# A Nanobody Against a Pyrophosphatase: Reading the Interface One Mutation at a Time

The chemical problem here is a patch of mixed character: acidic side chains on a helix, small and greasy ones further along it, and a nearby strand with a lysine. A binder has to satisfy all three at once. The target is dTTP/UTP pyrophosphatase from Bacteria, possibly just one domain of it, and the binder is a nanobody.

Target sequence: MNLDKTIILASNSPRRKELLTNLGIPFEVRLKEVDESYSPELVKAEVAEYLAAHKATAYQEDLQPNEVLITADTIVCLDDKVLNKPYDHAEATRMLTHLSGRSHEVYTGVCLMSTEKSLVFHDVTTVHFRELSRDEIDYYINNYKPFDKAGSYGAQDWLGMVGIERIEGSYFNVMGLPVHRLYEELLSF
Starting nanobody: QVQLQESGGGLVQAGGSLRLSCAASGSIVRGFALGWYRQAPGKEREQVAGILPGVLTAYADSVKGRFTISRDNDTVYLQMNSLKPEDTAVYYCAASKSRILMLGLEYDYWGQGTQVTVSS

Predicted starting complex, target first:
């Protein structure tokens, strides 16, 4: 696109890289280690926004005047609880069992940062799973190994194809970036 | 509605330190941009620091390295170190519903101000 700026993506997520590439935006990847803890008083969108903003602080002193940093953090919420990445098969099984036959919310927080300006926003998508059998859950975990995914699933893989009945909001937000909003904000940033 | 009340101003010798506090009341503030402004006699009001959403900070060049903005729940602070006579001003706490942190943006809510005087 026609941005006069160098875009820095602070994420190693293949999904986020793909989404930004498909927007036609040239970008560089820059990574730093950042503590991902947050106050237990934060809920839902607040967690996603805080984590995105907190990641961005690690880059603040390294930014050049023409650079725009993008950070993001995606969380899965069932009711008021955040579902993290599962440690093992048993935790992934419990998460998918809890998500089965219910709706949950996916929040992605995004921070845009330059040397002069910062913006934080989020998007929310509601995802509804049909009832999942134990055999389907075991098959998915054994064959797709969703241990690097919040909530133990990816919407773009087998479980999304056979298990998701309805999505209200942006599908791409579930993949890791609310690209409709991100595109709009980058044009005016 | 948001109400802001500053405290902690006073007289201090050059090279000294002072900590300003701003209590925010009303429905608040967790997502708001918060900031400190100052207005010296005969000068325009200028923003010296901002914070969003509680971790992202920005500072005017004239105070970088000397001033630190921070937040604890409904209170925002400005720690001012290595004070100079040119820091003498009325200091105002401000808040905005906007989720943009950029020095010099207009803010929606303002405190009454607290006087800081730095003597030689």
């Amino acid at each position: 696109m026609n941005l006069d700026k160098t875009i820095i993506l602070a994420s190693n997520s293949p999904r986020r890289k793909e989404l930004l590439t498909n927007l036609g935006i040239p970008f560089e990847v820059r990574l730093k280690e950042v503590d991902e803890s947050y106050s237990p008083e934060l809920v839902k969108a607040e967690v996603a926004e805080y984590l995105a903003a907190h990641k961005a602080t690690a880059y603040q002193e390294d930014l050049q005047p023409n650079e725009v940093l993008i950070t993001a953090d995606t969380i899965v919420c069932l009711d008021d609880k955040v579902l993290n990445k599962p440690y093992d098969h048993a935790e992934a099984t419990r998460m998918l069992t809890h998500l089965s036959g219910r709706s949950h919310e996916v929040y992605t927080g995004v921070c845009l940062m330059s040397t002069e300006k910062s913006l934080v926003f989020h998007d929310v998508t509601t995802v509804h799973f049909r009832e999942l059998s134990r055999d389907e859950i075991d098959y998915y975990i054994n064959n797709y190994k969703p241990f690097d995914k919040a909530g133990s699933y990816g919407a773009q893989d087998w479980l999304g194809m056979v298990g998701i009945e309805r999505i209200e909001g942006s599908y791409f937000n579930v993949m890791g970036l609310p690209v409709h909003r991100l595109y709009e904000e980058l044009l005016s940033f | 509605q948001v109400q802001l009340q500053e405290s902690g101003g006073g007289l201090v010798q050059a090279g000294g330190s002072l900590r300003l506090s701003c209590a925010a009341s009303g429905s608040i503030v967790r997502g708001f941009a918060l900031g400190w402004y100052r207005q010296a006699p005969g000068k325009e009001r200028e923003q010296v620091a901002g914070i969003l959403p509680g971790v992202l900070t920005a500072y005017a060049d004239s105070v970088k390295g000397r001033f630190t903005i921070s937040r604890d729940n409904d209170t925002v602070y400005l720690q001012m170190n290595s004070l100079k006579p040119e820091d003498t001003a009325v200091y105002y706490c401000a808040a905005s519903k906007s989720r943009i942190l950029m020095l010099g943006l207009e803010y929606d809510y303002w405190g009454q101000g607290t006087q800081v005087t730095v003597s030689s």

Residues are numbered sequentially along each chain. On the target, helix residues E46 and E49 supply negative charge, Y50, A53 and T57 offer a mostly nonpolar surface, and strand residues K117 to V120 offer backbone as well as side chains. In the starting binder, CDR1 residue R30 pairs with target E46. In CDR2, V55 and L56 cover the helix. In CDR3, R99 pairs with target E49, while the backbones of R99 and L101 bond to those of target V120 and S118.

Nothing here is measured: structures are modelled, and each verdict on binding is a computed judgment, drawn from how a structure prediction model rates the interface. Each candidate is built on the running best and compared with it.

1. The first candidate carries the mutations R30K in CDR1 and L52Y and P53A in CDR2. The comment attached to this trio is that it seems not to matter for predicted binding, so the running best stays. K30 keeps the salt bridge to target E46 but loses R30's closer packing there. Y52 now rests on target V120, and residue 53 touches the helix only lightly before and after. Keeping the positive charge at 30 probably helps explain the small effect.

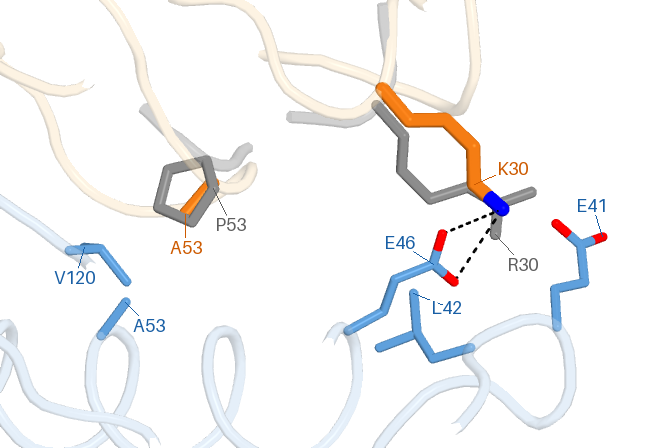
Close-up of binder mutations R30K and P53A, with old side chains in gray, new ones in orange, and target residues including E46, A53 and V120 in blue. In every panel, a dashed line is a polar contact in that particular model; only those that persist from model to model count as bonds in the text.

2. Next come L52F and V55L in CDR2 with L101I in CDR3. The model output is much impaired predicted binding, and the running best is kept. Before the change, V55 sits on target Y50, A53 and T57, and L101 holds its backbone bond to target S118. Afterwards the model cannot place the three new residues reliably, so the contacts give no reason, and no single mutation can be blamed.

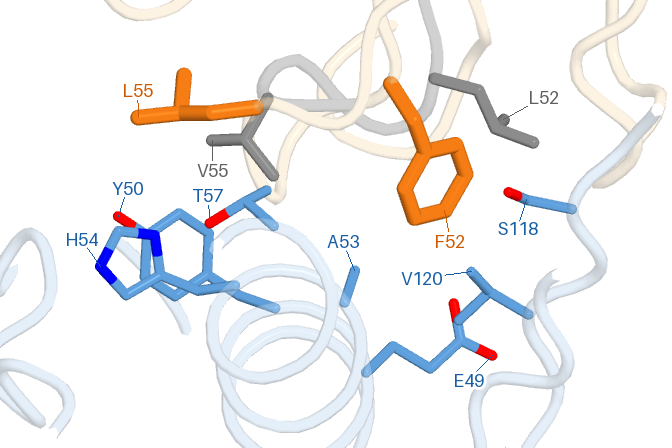
Close-up of binder mutations V55L and L52F near target residues Y50, A53, T57 and S118.

3. This candidate changes CDR3 alone: R99L, L101Q and M102K. Binding to the target is what we examine, and the predicted result is a large loss relative to the running best, which stays. R99 had paired with target E49, and M102 had rested on target K117. The new loop has no dependable placement. Trading R99's charge for a greasy leucine, and putting a lysine near target K117, are both plausible costs, but they arrive together.

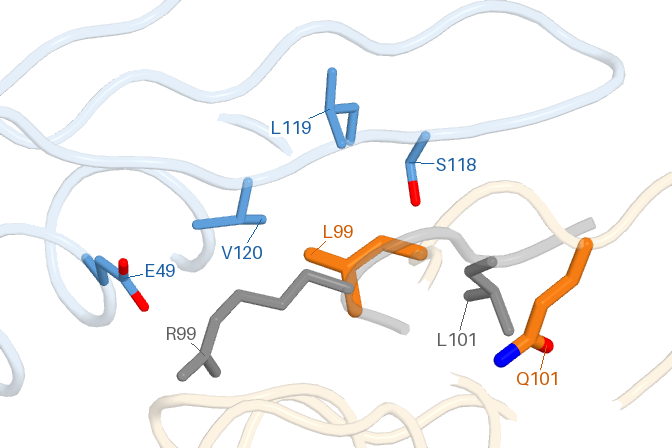
Close-up of binder mutations R99L and L101Q near target residues E49, S118, L119 and V120.

4. Now a single mutation, V55W in CDR2. Here's the takeaway: predicted binding improves, and W55 goes forward in the new running best. Curiously, W55 itself has only light contact with target Y50, H54 and T57, where V55 packed more firmly. The gains are next door: the backbone of G54 bonds to target H54, and L56 reaches target A56. The benefit may therefore come through the neighbors as much as through the new ring.

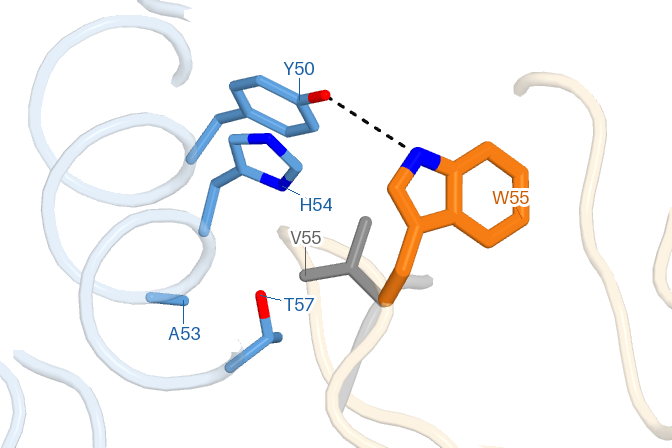
Close-up of binder mutation V55W near target residues Y50, A53, H54 and T57.

5. Two arginines come in together, G31R in CDR1 and M102R in CDR3. The comment attached is that the pair seems to help predicted binding, and both are carried forward. G31 had no steady target contact, whereas R31 lies against target E46, where opposite charges should attract. R102 is harder to credit, since it brings a positive charge close to target K117. The pair is not separated, so the credit stays shared.

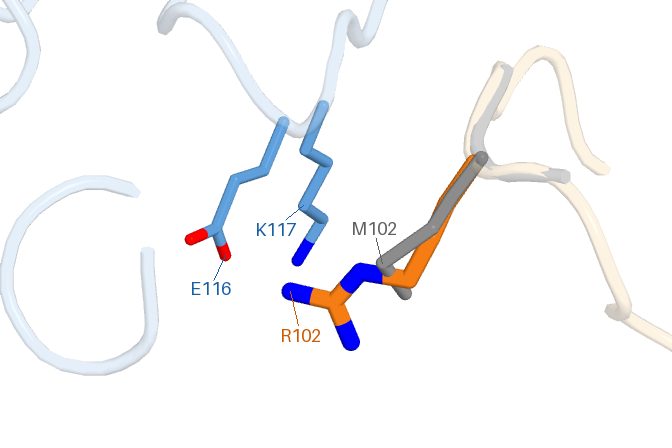
Close-up of binder mutation M102R near target residues E116 and K117.

6. W55V puts valine back at position 55, with both arginines still in place. The model output is strongly impaired predicted binding, so the running best keeps W55. V55 makes its own contacts, with target H54 and T57. What disappears lies around it: R30 leaves target L42, R31 leaves target E46, and the G54 backbone bond to target H54 is gone. The tryptophan seems to support a wider arrangement in this version.

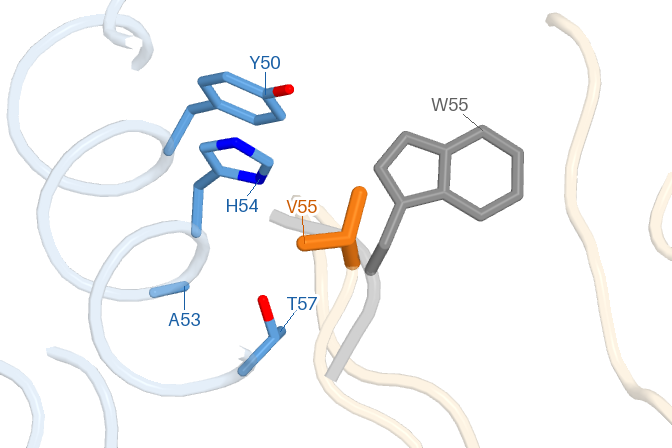
Close-up of binder mutation W55V near target residues Y50, A53, H54 and T57.

7. Three neighbors in CDR3 change: R99G, I100L and L101F. When we examine binding to the target, the predicted result is a large loss against the running best, which is retained. R99 had paired with target E49 and also touched V120, while I100 covered target K117 and L119. The new residues cannot be placed with confidence. Loss of the charge at 99 is one possible reason, and the bulkier F101 is another.

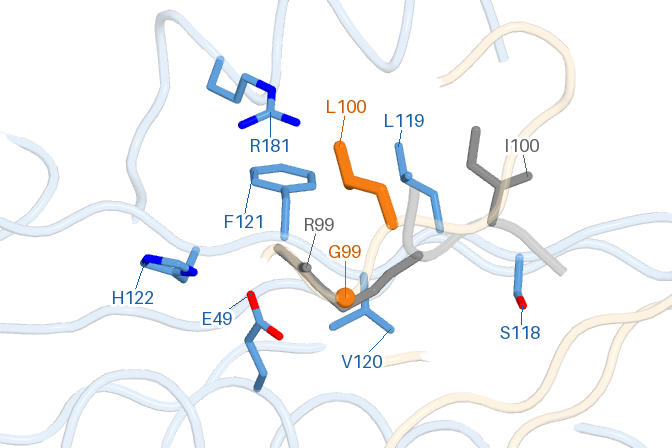
Close-up of binder mutations R99G and I100L near target residues E49, S118, L119 and V120.

8. W55V returns, now with I100L and R102E in CDR3. The takeaway is that predicted binding deteriorates, and the running best stands. L100 keeps I100's contacts with target K117 and L119, and E102 rests on target K117, where its charge should suit. Yet the R30, R31 and G54 contacts vanish again, as they did with W55V alone. That shared loss is the likelier source of trouble.

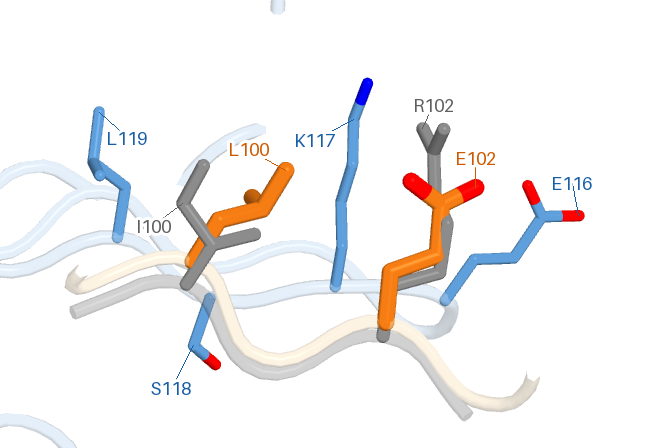
Close-up of binder mutations I100L and R102E near target residues K117, S118 and L119.

9. Two asparagines enter CDR2, G54N and L56N. The comment attached is that they seem to hurt predicted binding badly, so neither is kept. L56 had been covering target A53, A56, T57 and Q60, and G54 had its backbone bond to target H54. The new pose is unreliable, but a polar side chain is probably a poor replacement for leucine over those alanines.

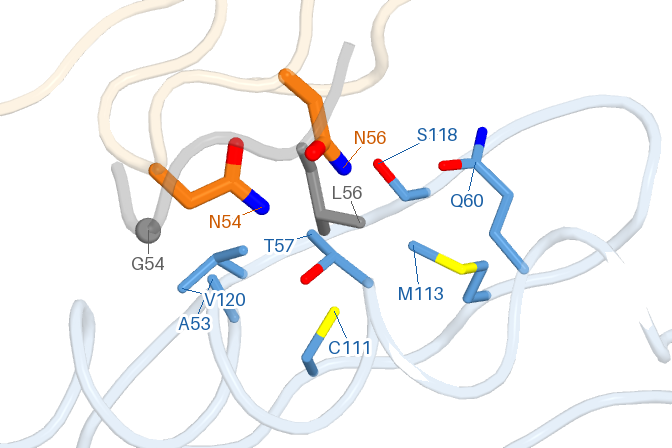
Close-up of binder mutations L56N and G54N near target residues A53, T57, Q60 and M113.

10. Staying in CDR2, we have L52V and L56Q. The model output is again much impaired predicted binding, and the running best is unchanged. L52 had touched target S118, and L56 had the same broad contact with the helix. Neither replacement is placed with confidence. Glutamine is about as long as leucine but polar, so polarity at 56 is again a reasonable suspect, though L52V may contribute.

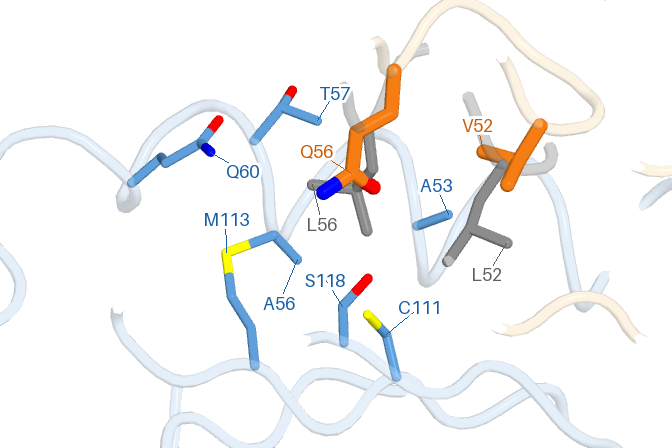
Close-up of binder mutations L56Q and L52V near target residues A53, A56, T57, Q60 and S118.

11. Here R31N, R99N and R102Y remove three arginines. Binding to the target is examined, and the predicted result is a loss relative to the running best, which holds. N31 still touches target E46 and hydrogen-bonds to it. N99 keeps its links to target V120 but gives up the salt bridge to E49. Y102 rests on target K117. Less positive charge facing the acidic helix is the likely cost.

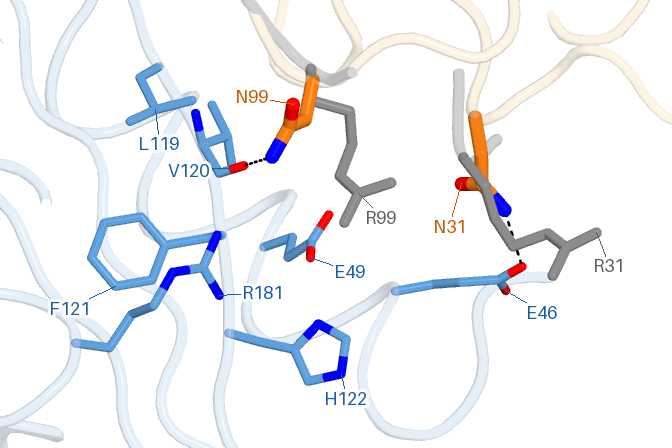
Close-up of binder mutations R99N and R31N near target residues E46, E49, L119 and V120.

12. F32Y in CDR1 joins W55V and R102E. The takeaway: predicted binding deteriorates sharply, and nothing is carried forward. Position 32 has no steady target contact in either form. V55 touches target Y50 and T57, and E102 rests on target K117, but R31 loses E46 and the G54 backbone bond to target H54 goes too. Those losses again accompany W55V, although the other two changes can't be cleared.

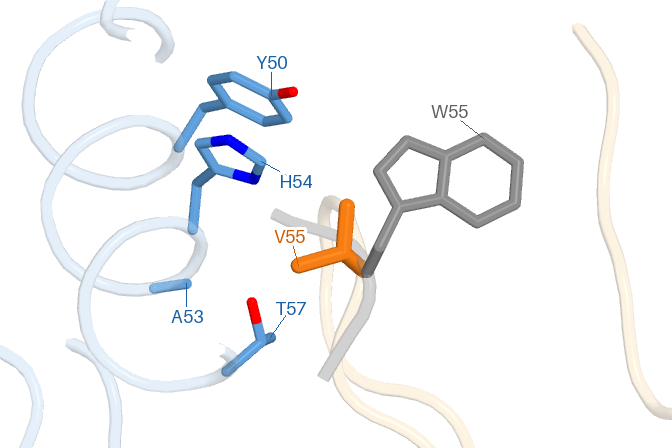
Close-up of binder mutation W55V near target residues Y50, A53, H54 and T57.

13. W55V appears once more, this time with A33I in CDR1 and P53L in CDR2. The comment attached is that the set seems to help predicted binding, so I33, L53 and V55 all go forward. P53 barely touched the helix, while L53 packs on target E49 and V120. V55 settles on target Y50, A53 and T57. The larger greasy side chain at 53 may offset what W55 leaves behind, though I33, without steady target contact, could also matter.

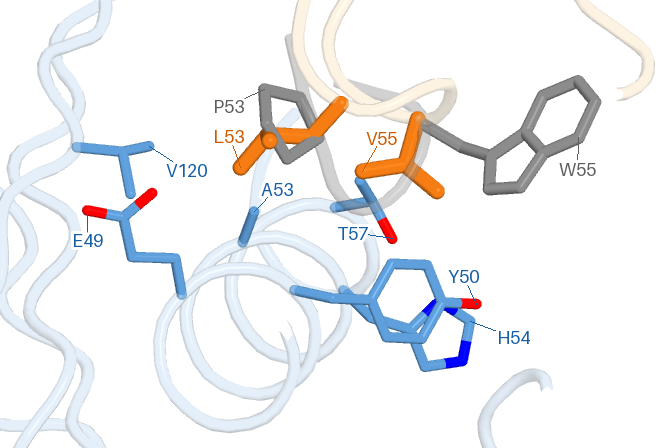
Close-up of binder mutations W55V and P53L near target residues E49, Y50, A53, T57 and V120.

14. This candidate trims side chains: R30A in CDR1, with L52V and L53V in CDR2. The model output is impaired predicted binding, and the running best remains. A30 loses the salt bridge to target E46, V52 loses its contact with target V120, and V53 keeps V120 but drops E49. Lost charge and lost greasy surface both fit the result, and the trial cannot divide the blame.

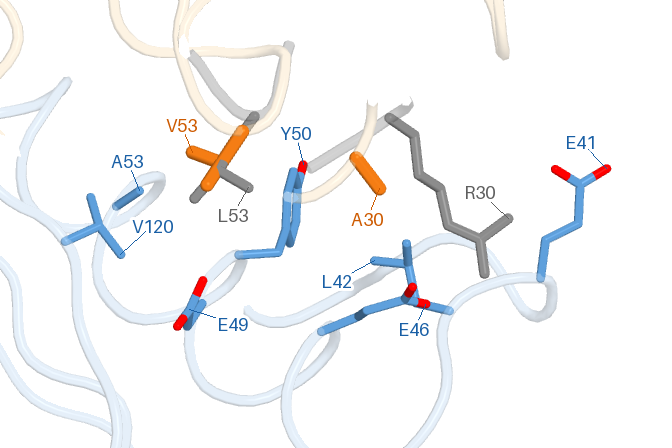
Close-up of binder mutations L53V and R30A near target residues E46, E49, A53 and V120.

15. V29I in CDR1 comes with R99G and I100L in CDR3. Binding is examined, and the predicted result is a gain over the running best, so all three are kept. G99 gives up the salt bridge to target E49 but keeps the backbone bond to V120. L100 matches I100's contacts with target K117 and L119, and position 29 touches nothing steadily. The contacts don't explain the gain; they show only that R99's charge can be spared here.

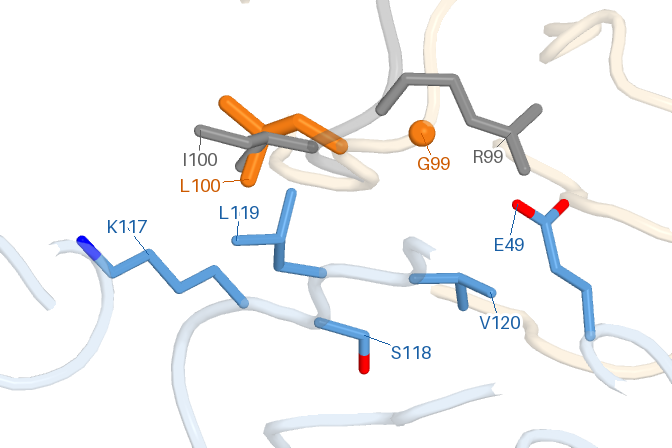
Close-up of binder mutations I100L and R99G near target residues E49, K117, L119 and V120.

16. R31G in CDR1 is paired with L56F in CDR2. The takeaway is that predicted binding deteriorates greatly, and R31 and L56 stay. In the running best, R31 forms a salt bridge with target E49 and L56 packs on target A53. The changed residues have no trustworthy placement. Glycine cannot supply R31's charge, which is a likely cost, but the bulkier F56 may share the blame.

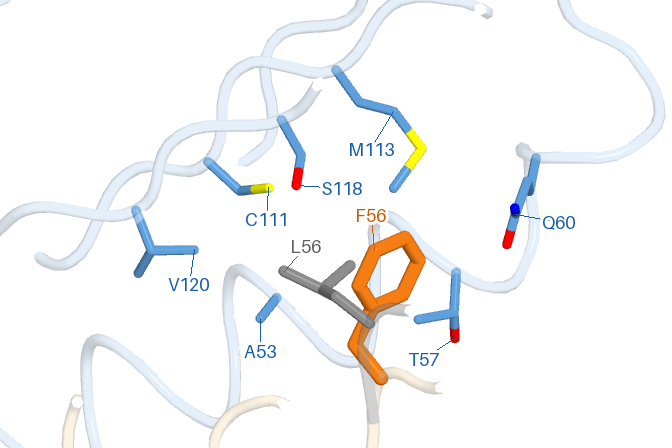
Close-up of binder mutation L56F near target residues A53, T57, Q60 and M113.

17. L53F in CDR2 joins G99W and R102Y in CDR3. The comment attached is that they seem to hurt predicted binding severely, so the running best is unchanged. F53 still packs on target E49 and V120. W99 keeps the backbone bond to V120 and adds contact with target F121, and Y102 stays on target K117. The listed contacts look healthy, so they do not explain the drop.

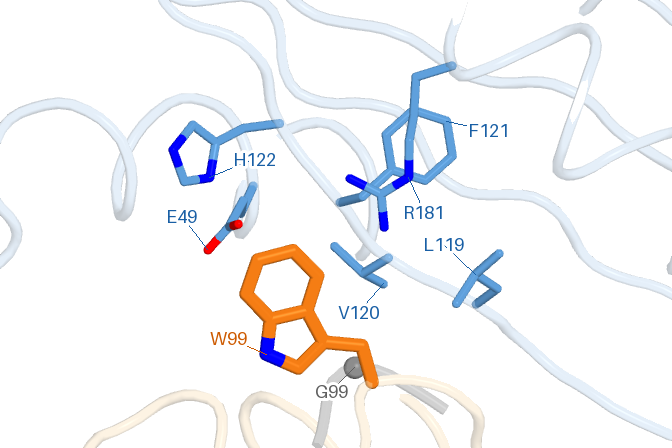
Close-up of binder mutation G99W near target residues E49, L119, V120 and F121.

That leaves the fifteenth candidate as the overall best, with predicted binding far better than the starting design's. It carries V29I, G31R, A33I, P53L, R99G, I100L and M102R.

Final nanobody: QVQLQESGGGLVQAGGSLRLSCAASGSIIRRFILGWYRQAPGKEREQVAGILLGVLTAYADSVKGRFTISRDNDTVYLQMNSLKPEDTAVYYCAASKSGLLRLGLEYDYWGQGTQVTVSS

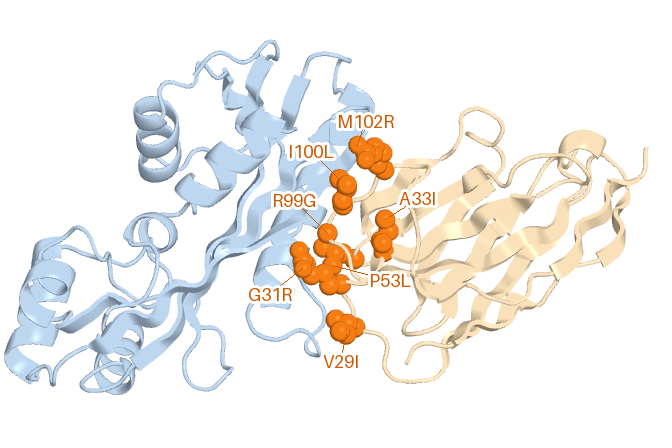
The whole final complex, with the target in pale blue, the binder in pale orange, and side chains that differ from the start as orange spheres.

So what does this target want from a binder? The predictions favor positive charge in CDR1 facing the acidic helix. In the final model, R30 pairs with target E46 and R31 with E49. Lysine at 30 is tolerated in the one trial that includes it, while sets that lose charge at 30 or 31 do worse.

In CDR2, they favor greasy side chains of the right size. Leucine at 56 covers target A53, and every set replacing it, with asparagine, glutamine or phenylalanine, falls sharply. Leucine at 53 reaches target E49 and V120, and sets with valine or phenylalanine there fare worse. Position 55 depends on its surroundings: tryptophan helps early, yet valine serves once I33 and L53 are present.

In CDR3, the backbone bonds from 99 and 101 to target V120 and S118 run through the final design. Glycine at 99 works in that setting, though it sits in a failing set earlier. Leucine at 101 is best left alone, since all three sets that change it drop steeply, though never in isolation. Leucine at 100 keeps the contact with target K117 and L119. Arginine at 102 stays despite its like charge near K117, and its benefit is unproven because it was never tested alone.

The things to avoid, on these predictions, are polar swaps at 56, lost charge in CDR1, and the assumption that a mutation that fails in one background must fail in the next. Most of these lessons come from combined changes, so hold them loosely until single mutations, and real binding experiments, can test them.